# A nanobody interface on a DUF4019 domain

The nanobody covers a mixed surface on the DUF4019 domain-containing protein from Pseudoxanthomonas: several β-strands, a helical region, and a loop bearing arginine and tryptophan. All structures and binding effects described here come from computation rather than experiment.

Target: MAEVAAQAAARIGLEDVDVPRLGMAAMRFINAIEQGQHEILWSAASATMRDGMPKDSFLGQLEQRHRELGRGTARRWVAVRVDQPAQRTRWQIGTYAVLEFSVKFGSIGLPHREVVTLRREEEGVWRLAGYAVKVA

Starting nanobody: QVQLVETGGGLVQPGGSLKLSCAASGSSISDYGMGWYRQAPGKQRELVATMNVYGKIDSEDSVKGRFTISRDNAKNTVYLQMNSLKPEDTAVYYCNAEEENGSMRSYWGQGTQVTVSS

A model of the two together, with the target as the first chain:
Amino acid sequence: MAEVAAQAAARIGLEDVDVPRLGMAAMRFINAIEQGQHEILWSAASATMRDGMPKDSFLGQLEQRHRELGRGTARRWVAVRVDQPAQRTRWQIGTYAVLEFSVKFGSIGLPHREVVTLRREEEGVWRLAGYAVKVA
Amino acid sequence: QVQLVETGGGLVQPGGSLKLSCAASGSSISDYGMGWYRQAPGKQRELVATMNVYGKIDSEDSVKGRFTISRDNAKNTVYLQMNSLKPEDTAVYYCNAEEENGSMRSYWGQGTQVTVSS
Repeated sequence: MAEVAAQAAARIGLEDVDVPRLGMAAMRFINAIEQGQHEILWSAASATMRDGMPKDSFLGQLEQRHRELGRGTARRWVAVRVDQPAQRTRWQIGTYAVLEFSVKFGSIGLPHREVVTLRREEEGVWRLAGYAVKVA
Repeated sequence: QVQLVETGGGLVQPGGSLKLSCAASGSSISDYGMGWYRQAPGKQRELVATMNVYGKIDSEDSVKGRFTISRDNAKNTVYLQMNSLKPEDTAVYYCNAEEENGSMRSYWGQGTQVTVSS
């Protein structure tokens, strides 16, 4: 039963999801992050994200990222995965999209991997549920 | 990549106590949401208790007040203290580490057997 549900979730994610819309949503969040609009991002984030971390931690992490990395260059969308947890985990039930980008930072263009996680809310709205950047 | 090894399982009488350990290597547990899950024969794996990087704990209703998750960053180890054990707690217990970035990527140990019977 779980195997069938997992396979159906993967197929539903690709067939029932507007993939270009996911990319545009992720880029809107990335642009807001790079423009320092961190308070607005917090208010626009999924309830899952706000329930999982303190606001001050969210703002502090994005401010640190802004100071340390700044604006990325040569960003390319390299992967997307849609997941729909079939049983209770520490993730709230729902449909999630995990997008990964290749991006460079700094004057020497140091490569990084940037992950944006979105959760599908009512009426098909995708809200920010996770964000991270790490050296590739 | 983080590697997880569970220890501390065994046979215990109802009402007894047991403390499970999950030793991590390859990465610091301070970078992960940590958790314990269990799977009884014929059942699906279920959440027991989790602790994210900010210290927020979530646990299954049936174990609240009896089981306590904790972490020791210096030893890179996560624990599950299990008190007032019942036969229905019999299961293989798995440690889980999940990247805190929301990517839903996680890593599992091989599990340790806990058996509660008279």

Numbering is sequential along each chain and follows no antibody scheme. Each design is made from the running best, initially the starting nanobody, and compared with it.

## CDR2 and CDR3 across the helical region and strands

The first design, N52G/D58L/G102P, is predicted to bind far worse. Originally, binder N52 hydrogen-bonds to the backbone of target G52, binder D58 forms a salt bridge with target R88, and the backbone of binder G102 bonds to target T117. The variant cannot be placed reliably. Losing the polar side chains or constraining the backbone with proline could each be responsible.

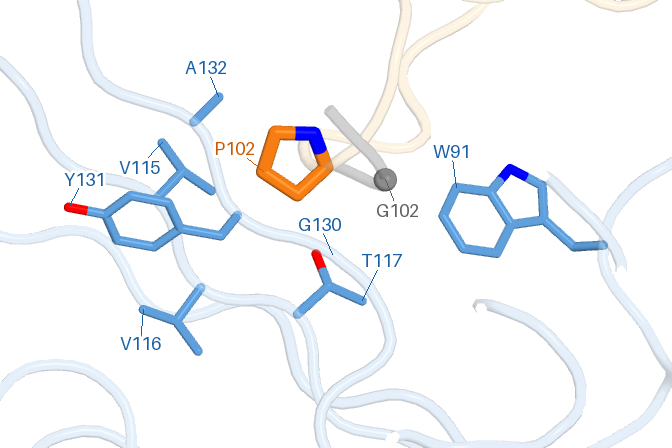
G102P near target W91, V115, T117 and Y131, with the old residue gray, the new one orange and the target blue. These views use one predicted model apiece and draw its polar contacts as dashes; a bond that most other predictions lack is treated as absent in the text.

With G33S/N52S/S103T, predicted binding is essentially unchanged. Binder S33 now touches target R90, while binder T103 keeps the backbone hydrogen bond to target R81 and reaches target V115. The bond from binder position 52 disappears, perhaps offsetting these gains. The starting nanobody remains the running best.

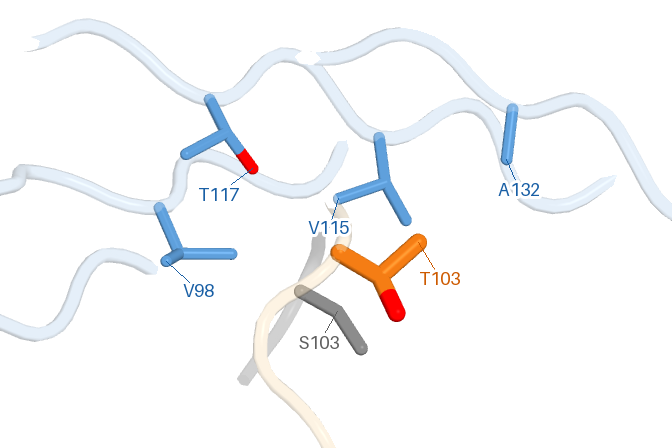
S103T beside target V98, V115, T117 and A132.

Y54H/G102K/M104P is predicted to bind better and becomes the running best. Binder K102 retains the backbone bond to target T117 and adds packing against target V115 and A132, which suit lysine's hydrocarbon stem. Binder P104 keeps methionine's contacts with target D83, P85, W91 and Y96, and may stiffen CDR3. The pose shifts, and binder S103 gains hydrogen bonds to target R81 and W91 and contact with target V98. Binder H54, however, loses tyrosine's contacts with the helical region, and binder R45 and N52 lose hydrogen bonds. The CDR3 gains plausibly outweigh these losses, although no mutation is isolated.

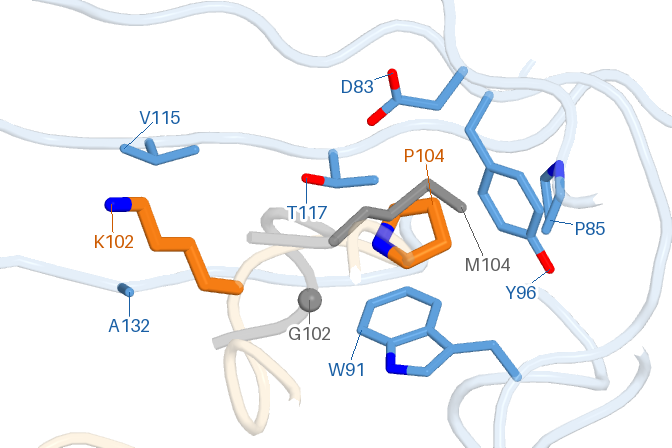
M104P and G102K with target D83, P85, W91, Y96, V115, T117 and A132.

Adding E99V/S103N gives a design predicted to bind far worse, with no dependable pose. Binder E99 only grazes the target, whereas binder S103 sits among target R81, W91 and V98. Asparagine may fit that site poorly, or valine may disturb the loop.

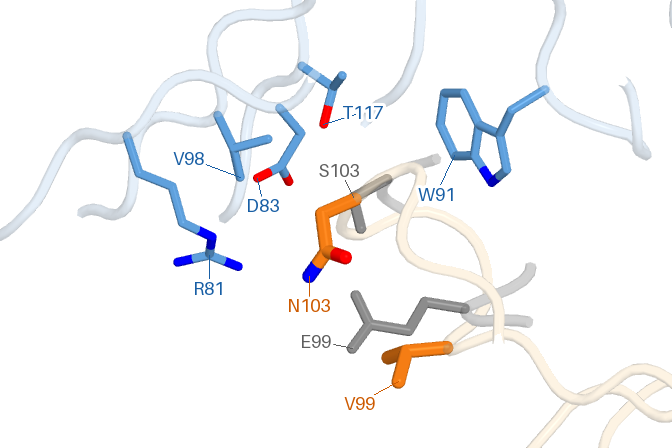
S103N and E99V near target R81, W91 and V98.

N101D alone is predicted to bind worse. The main-chain hydrogen bond to target Y131 survives, but contact with target M53 is lost, and binder K102 comes close to the similarly charged target K134. Either change could contribute.

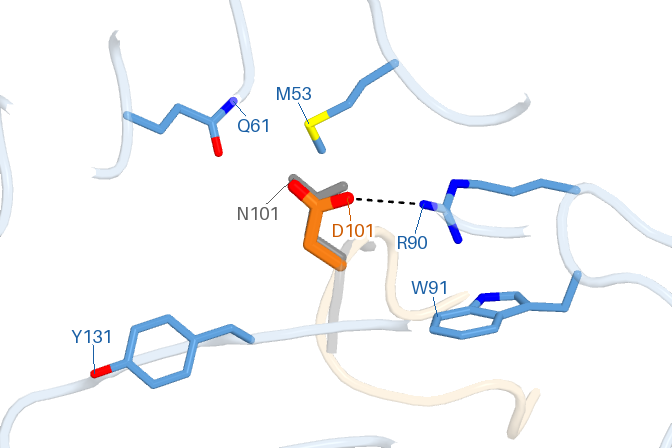
N101D with target M53, Q61 and Y131.

## CDR3 against the target's tryptophan-bearing loop

The E98W design is predicted to bind better and is carried forward. Where glutamate only brushes target T89, R90 and W91, tryptophan rests against them, its broad ring probably suiting the flat arginine and tryptophan side chains. Binder Y37 also gains a hydrogen bond to the backbone of target R88, binder D58 regains its salt bridge with that arginine, and the backbone of binder E99 bonds to target W91. Among the losses is a salt bridge between binder R105 and target D83.

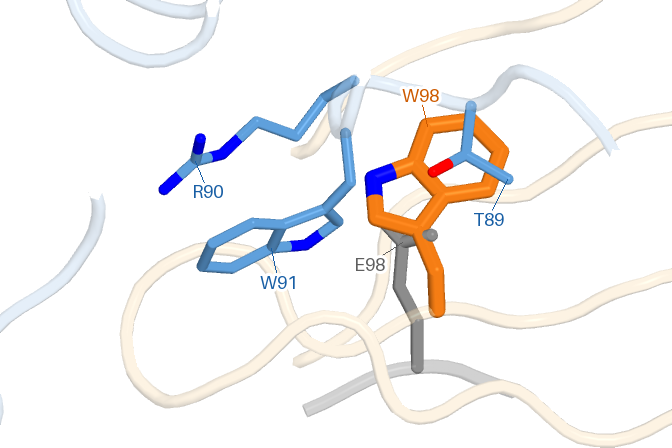
E98W beside target T89, R90 and W91.

For W98Y/P104F/R105E, the prediction is far worse binding, and no trustworthy complex emerges. The mutations shrink the ring lying against the target loop, replace the proline beside target W91 and Y96, and reverse a charge near target R81. Any relief of repulsion is apparently insufficient, but the effects cannot be separated.

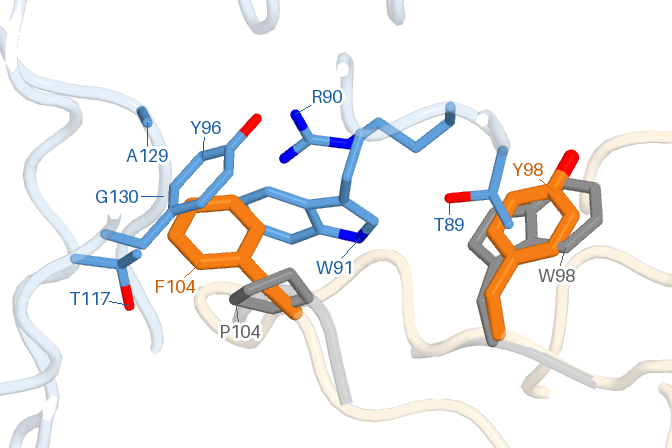
P104F and W98Y laid onto the earlier design's pose, near target T89, R90, W91 and Y96.

## CDR3 along the strands

N101D, now on the W98 background, is again predicted to bind worse. The main-chain bond to target Y131 persists, and binder R105 even recovers its salt bridge with target D83. These contacts do not explain the decline, though its recurrence suggests that negative charge is unwelcome here.

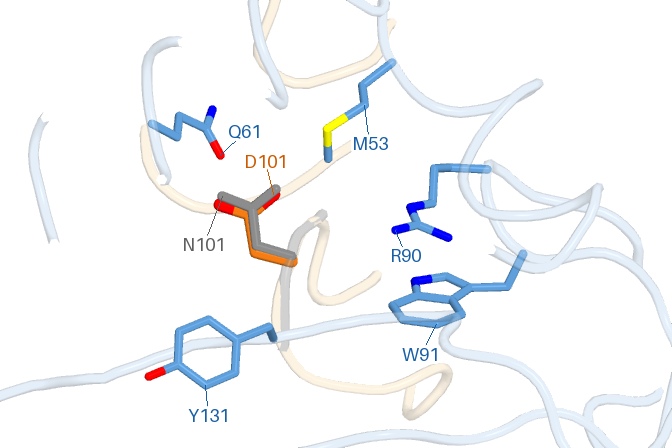
N101D among target M53, Q61, R90, W91 and Y131.

R105Y is predicted to bind far worse. It removes a positive charge close to target R81, yet leaves the nanobody without a reliable placement. A bulky, rigid ring may be harder to accommodate here than flexible arginine.

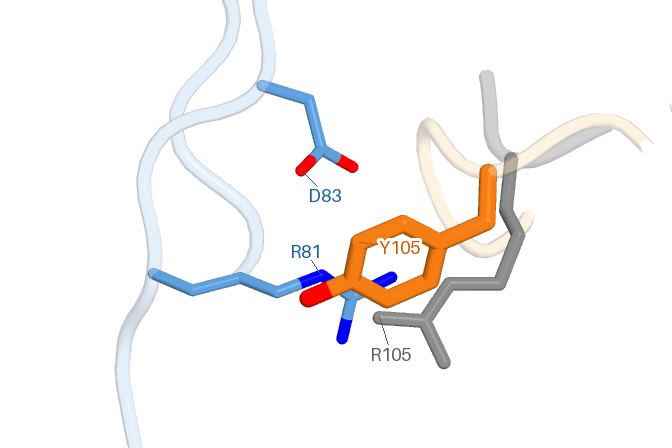
R105Y superimposed on the earlier design's pose, beside target R81 and D83.

The N101L/P104F design is also predicted to bind far worse, and its pose is uncertain. In the running best, binder N101 pairs its backbone with target Y131, and binder P104 nestles against target P85, W91 and Y96. Larger hydrophobic residues may upset this arrangement, with either mutation potentially responsible.

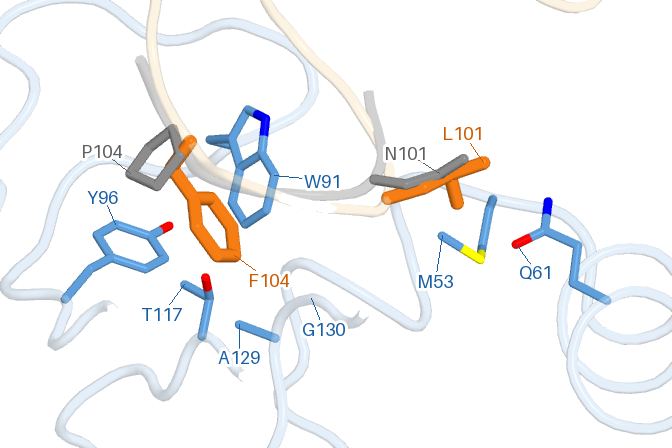
P104F and N101L laid onto the earlier design's pose, near target M53, Q61, W91 and Y96.

Combining D58K/E100G/K102R yields far worse predicted binding and no credible pose. Lysine replaces the acidic partner of target R88, glycine removes a side chain lying against target R90, and arginine alters the residue covering target V115 and A132. Charge repulsion and a looser CDR3 are both plausible causes.

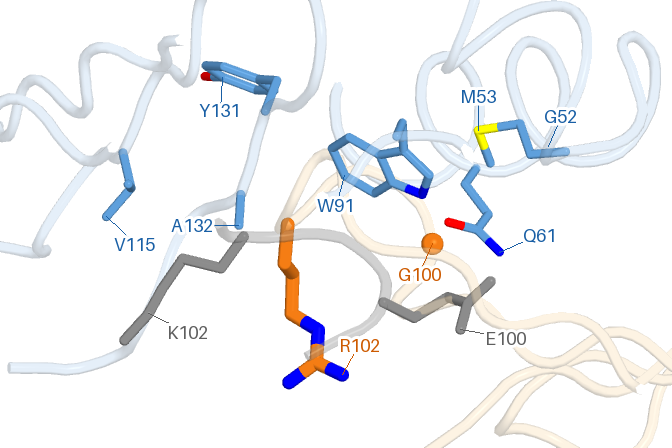
K102R and E100G with target W91, V115, Y131 and A132.

S103M by itself is predicted to bind far worse, leaving the complex ill-defined. Serine hydrogen-bonds to target R81 and lies against target V98; methionine lacks the hydroxyl and needs more room. Since threonine is tolerated in an earlier combination, the site seems to prefer a small hydroxyl-bearing residue.

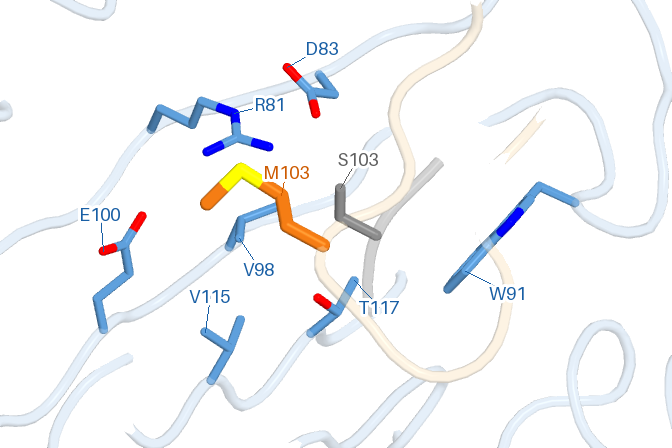
S103M superimposed on the earlier design's pose, among target R81, W91, V98 and V115.

S103L/P104K/R105F is predicted to bind far worse as well, and it adopts a different pose. Binder L103 leaves serine's site for target M49, M53, F58, L62 and Y131. Binder K104 makes only glancing contact, abandoning proline's patch, and binder F105 lies against target R88 and Y96. The new hydrophobic contacts apparently cannot replace the former CDR3 arrangement.

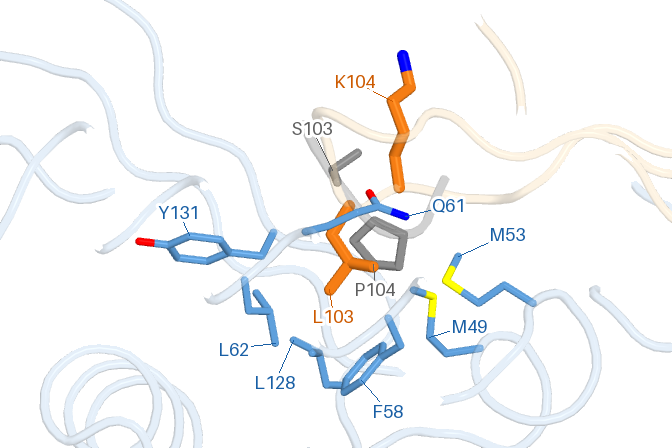
S103L and P104K near target M49, M53, F58, L62 and Y131, with the old binder laid onto the new pose.

Far worse binding is likewise predicted for W98E/P104F, which has no convincing pose. It undoes the tryptophan's favorable packing on target T89, R90 and W91 while replacing the compact proline. Every design containing P104F fares poorly, but that mutation is never tested alone.

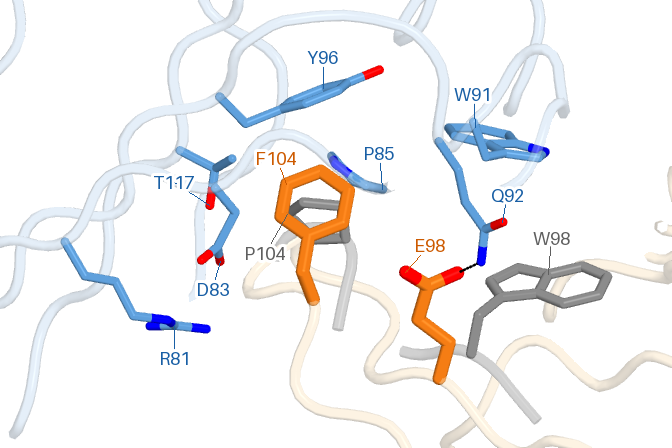
P104F and W98E with target D83, P85, W91 and Y96.

## The surfaces around target R81 and Q61

R105S is predicted to bind better and becomes the running best. Arginine places its charge near target R81, whereas serine only skims target R81 and D83. Given the result with tyrosine, the benefit probably comes from removing repulsion with a side chain small enough to fit.

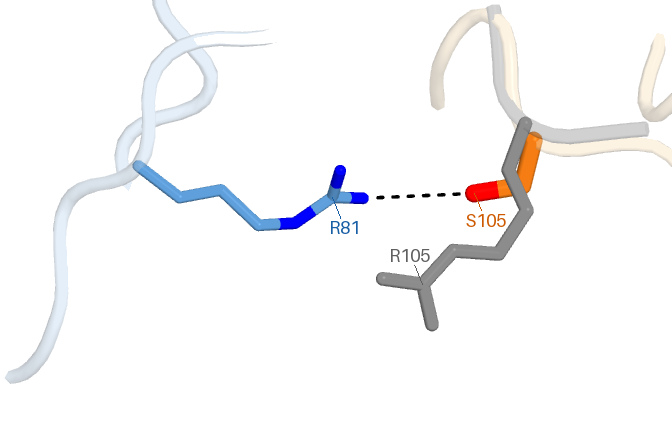
R105S beside target R81.

With H54Y/N101R, the nanobody is predicted to bind better, and both mutations are kept. Binder H54 by now touches target M53 and P54; tyrosine preserves those contacts, reaches target S57 and hydrogen-bonds to target Q61. Binder R101 keeps the main-chain bond to target Y131 and adds packing and a hydrogen bond with target Q61. Both longer side chains seem suited to reaching this glutamine, though their separate contributions are unknown.

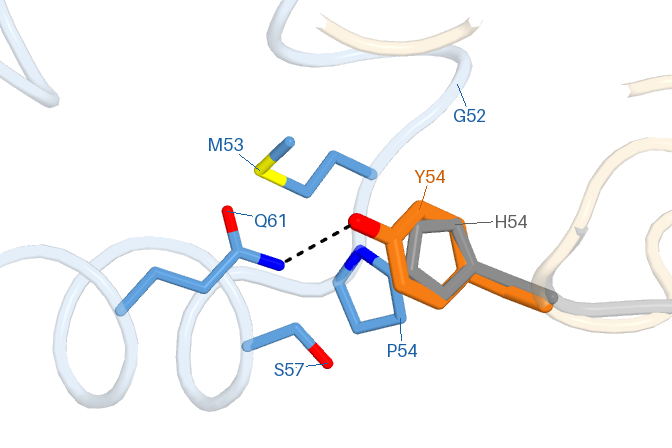
H54Y near target M53, P54, S57 and Q61.

## The interface as a whole

This last design is the best overall and is predicted to bind far better than the start. It carries E98W/N101R/G102K/M104P/R105S, with position 54 restored to tyrosine.

Final nanobody: QVQLVETGGGLVQPGGSLKLSCAASGSSISDYGMGWYRQAPGKQRELVATMNVYGKIDSEDSVKGRFTISRDNAKNTVYLQMNSLKPEDTAVYYCNAWEERKSPSSYWGQGTQVTVSS

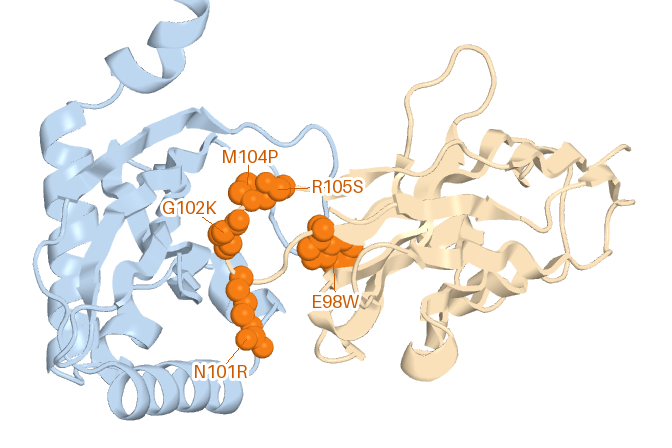
The final complex, with the target pale blue, the binder pale orange and side chains differing from the start as orange spheres.

The predictions favor an interface carried mainly by CDR3. Single mutations support tryptophan at binder position 98, against target T89, R90 and W91; a small hydroxyl-bearing residue at 103, beside target R81; and a small neutral residue at 105. Combined mutations support lysine at 102 over target V115 and A132, proline at 104 against target W91 and Y96, and arginine at 101 with tyrosine at 54 around target Q61. Binder D58 pairs with target R88, while framework Y37, R45, L47 and W108 line target Q87 and R88.

The predictions disfavor aspartate at binder position 101, methionine at 103 and tyrosine at 105. Less certainly, because these changes appear only in combinations, they also argue against asparagine or leucine at 103, phenylalanine or lysine at 104, and loss of the acidic side chain at 58.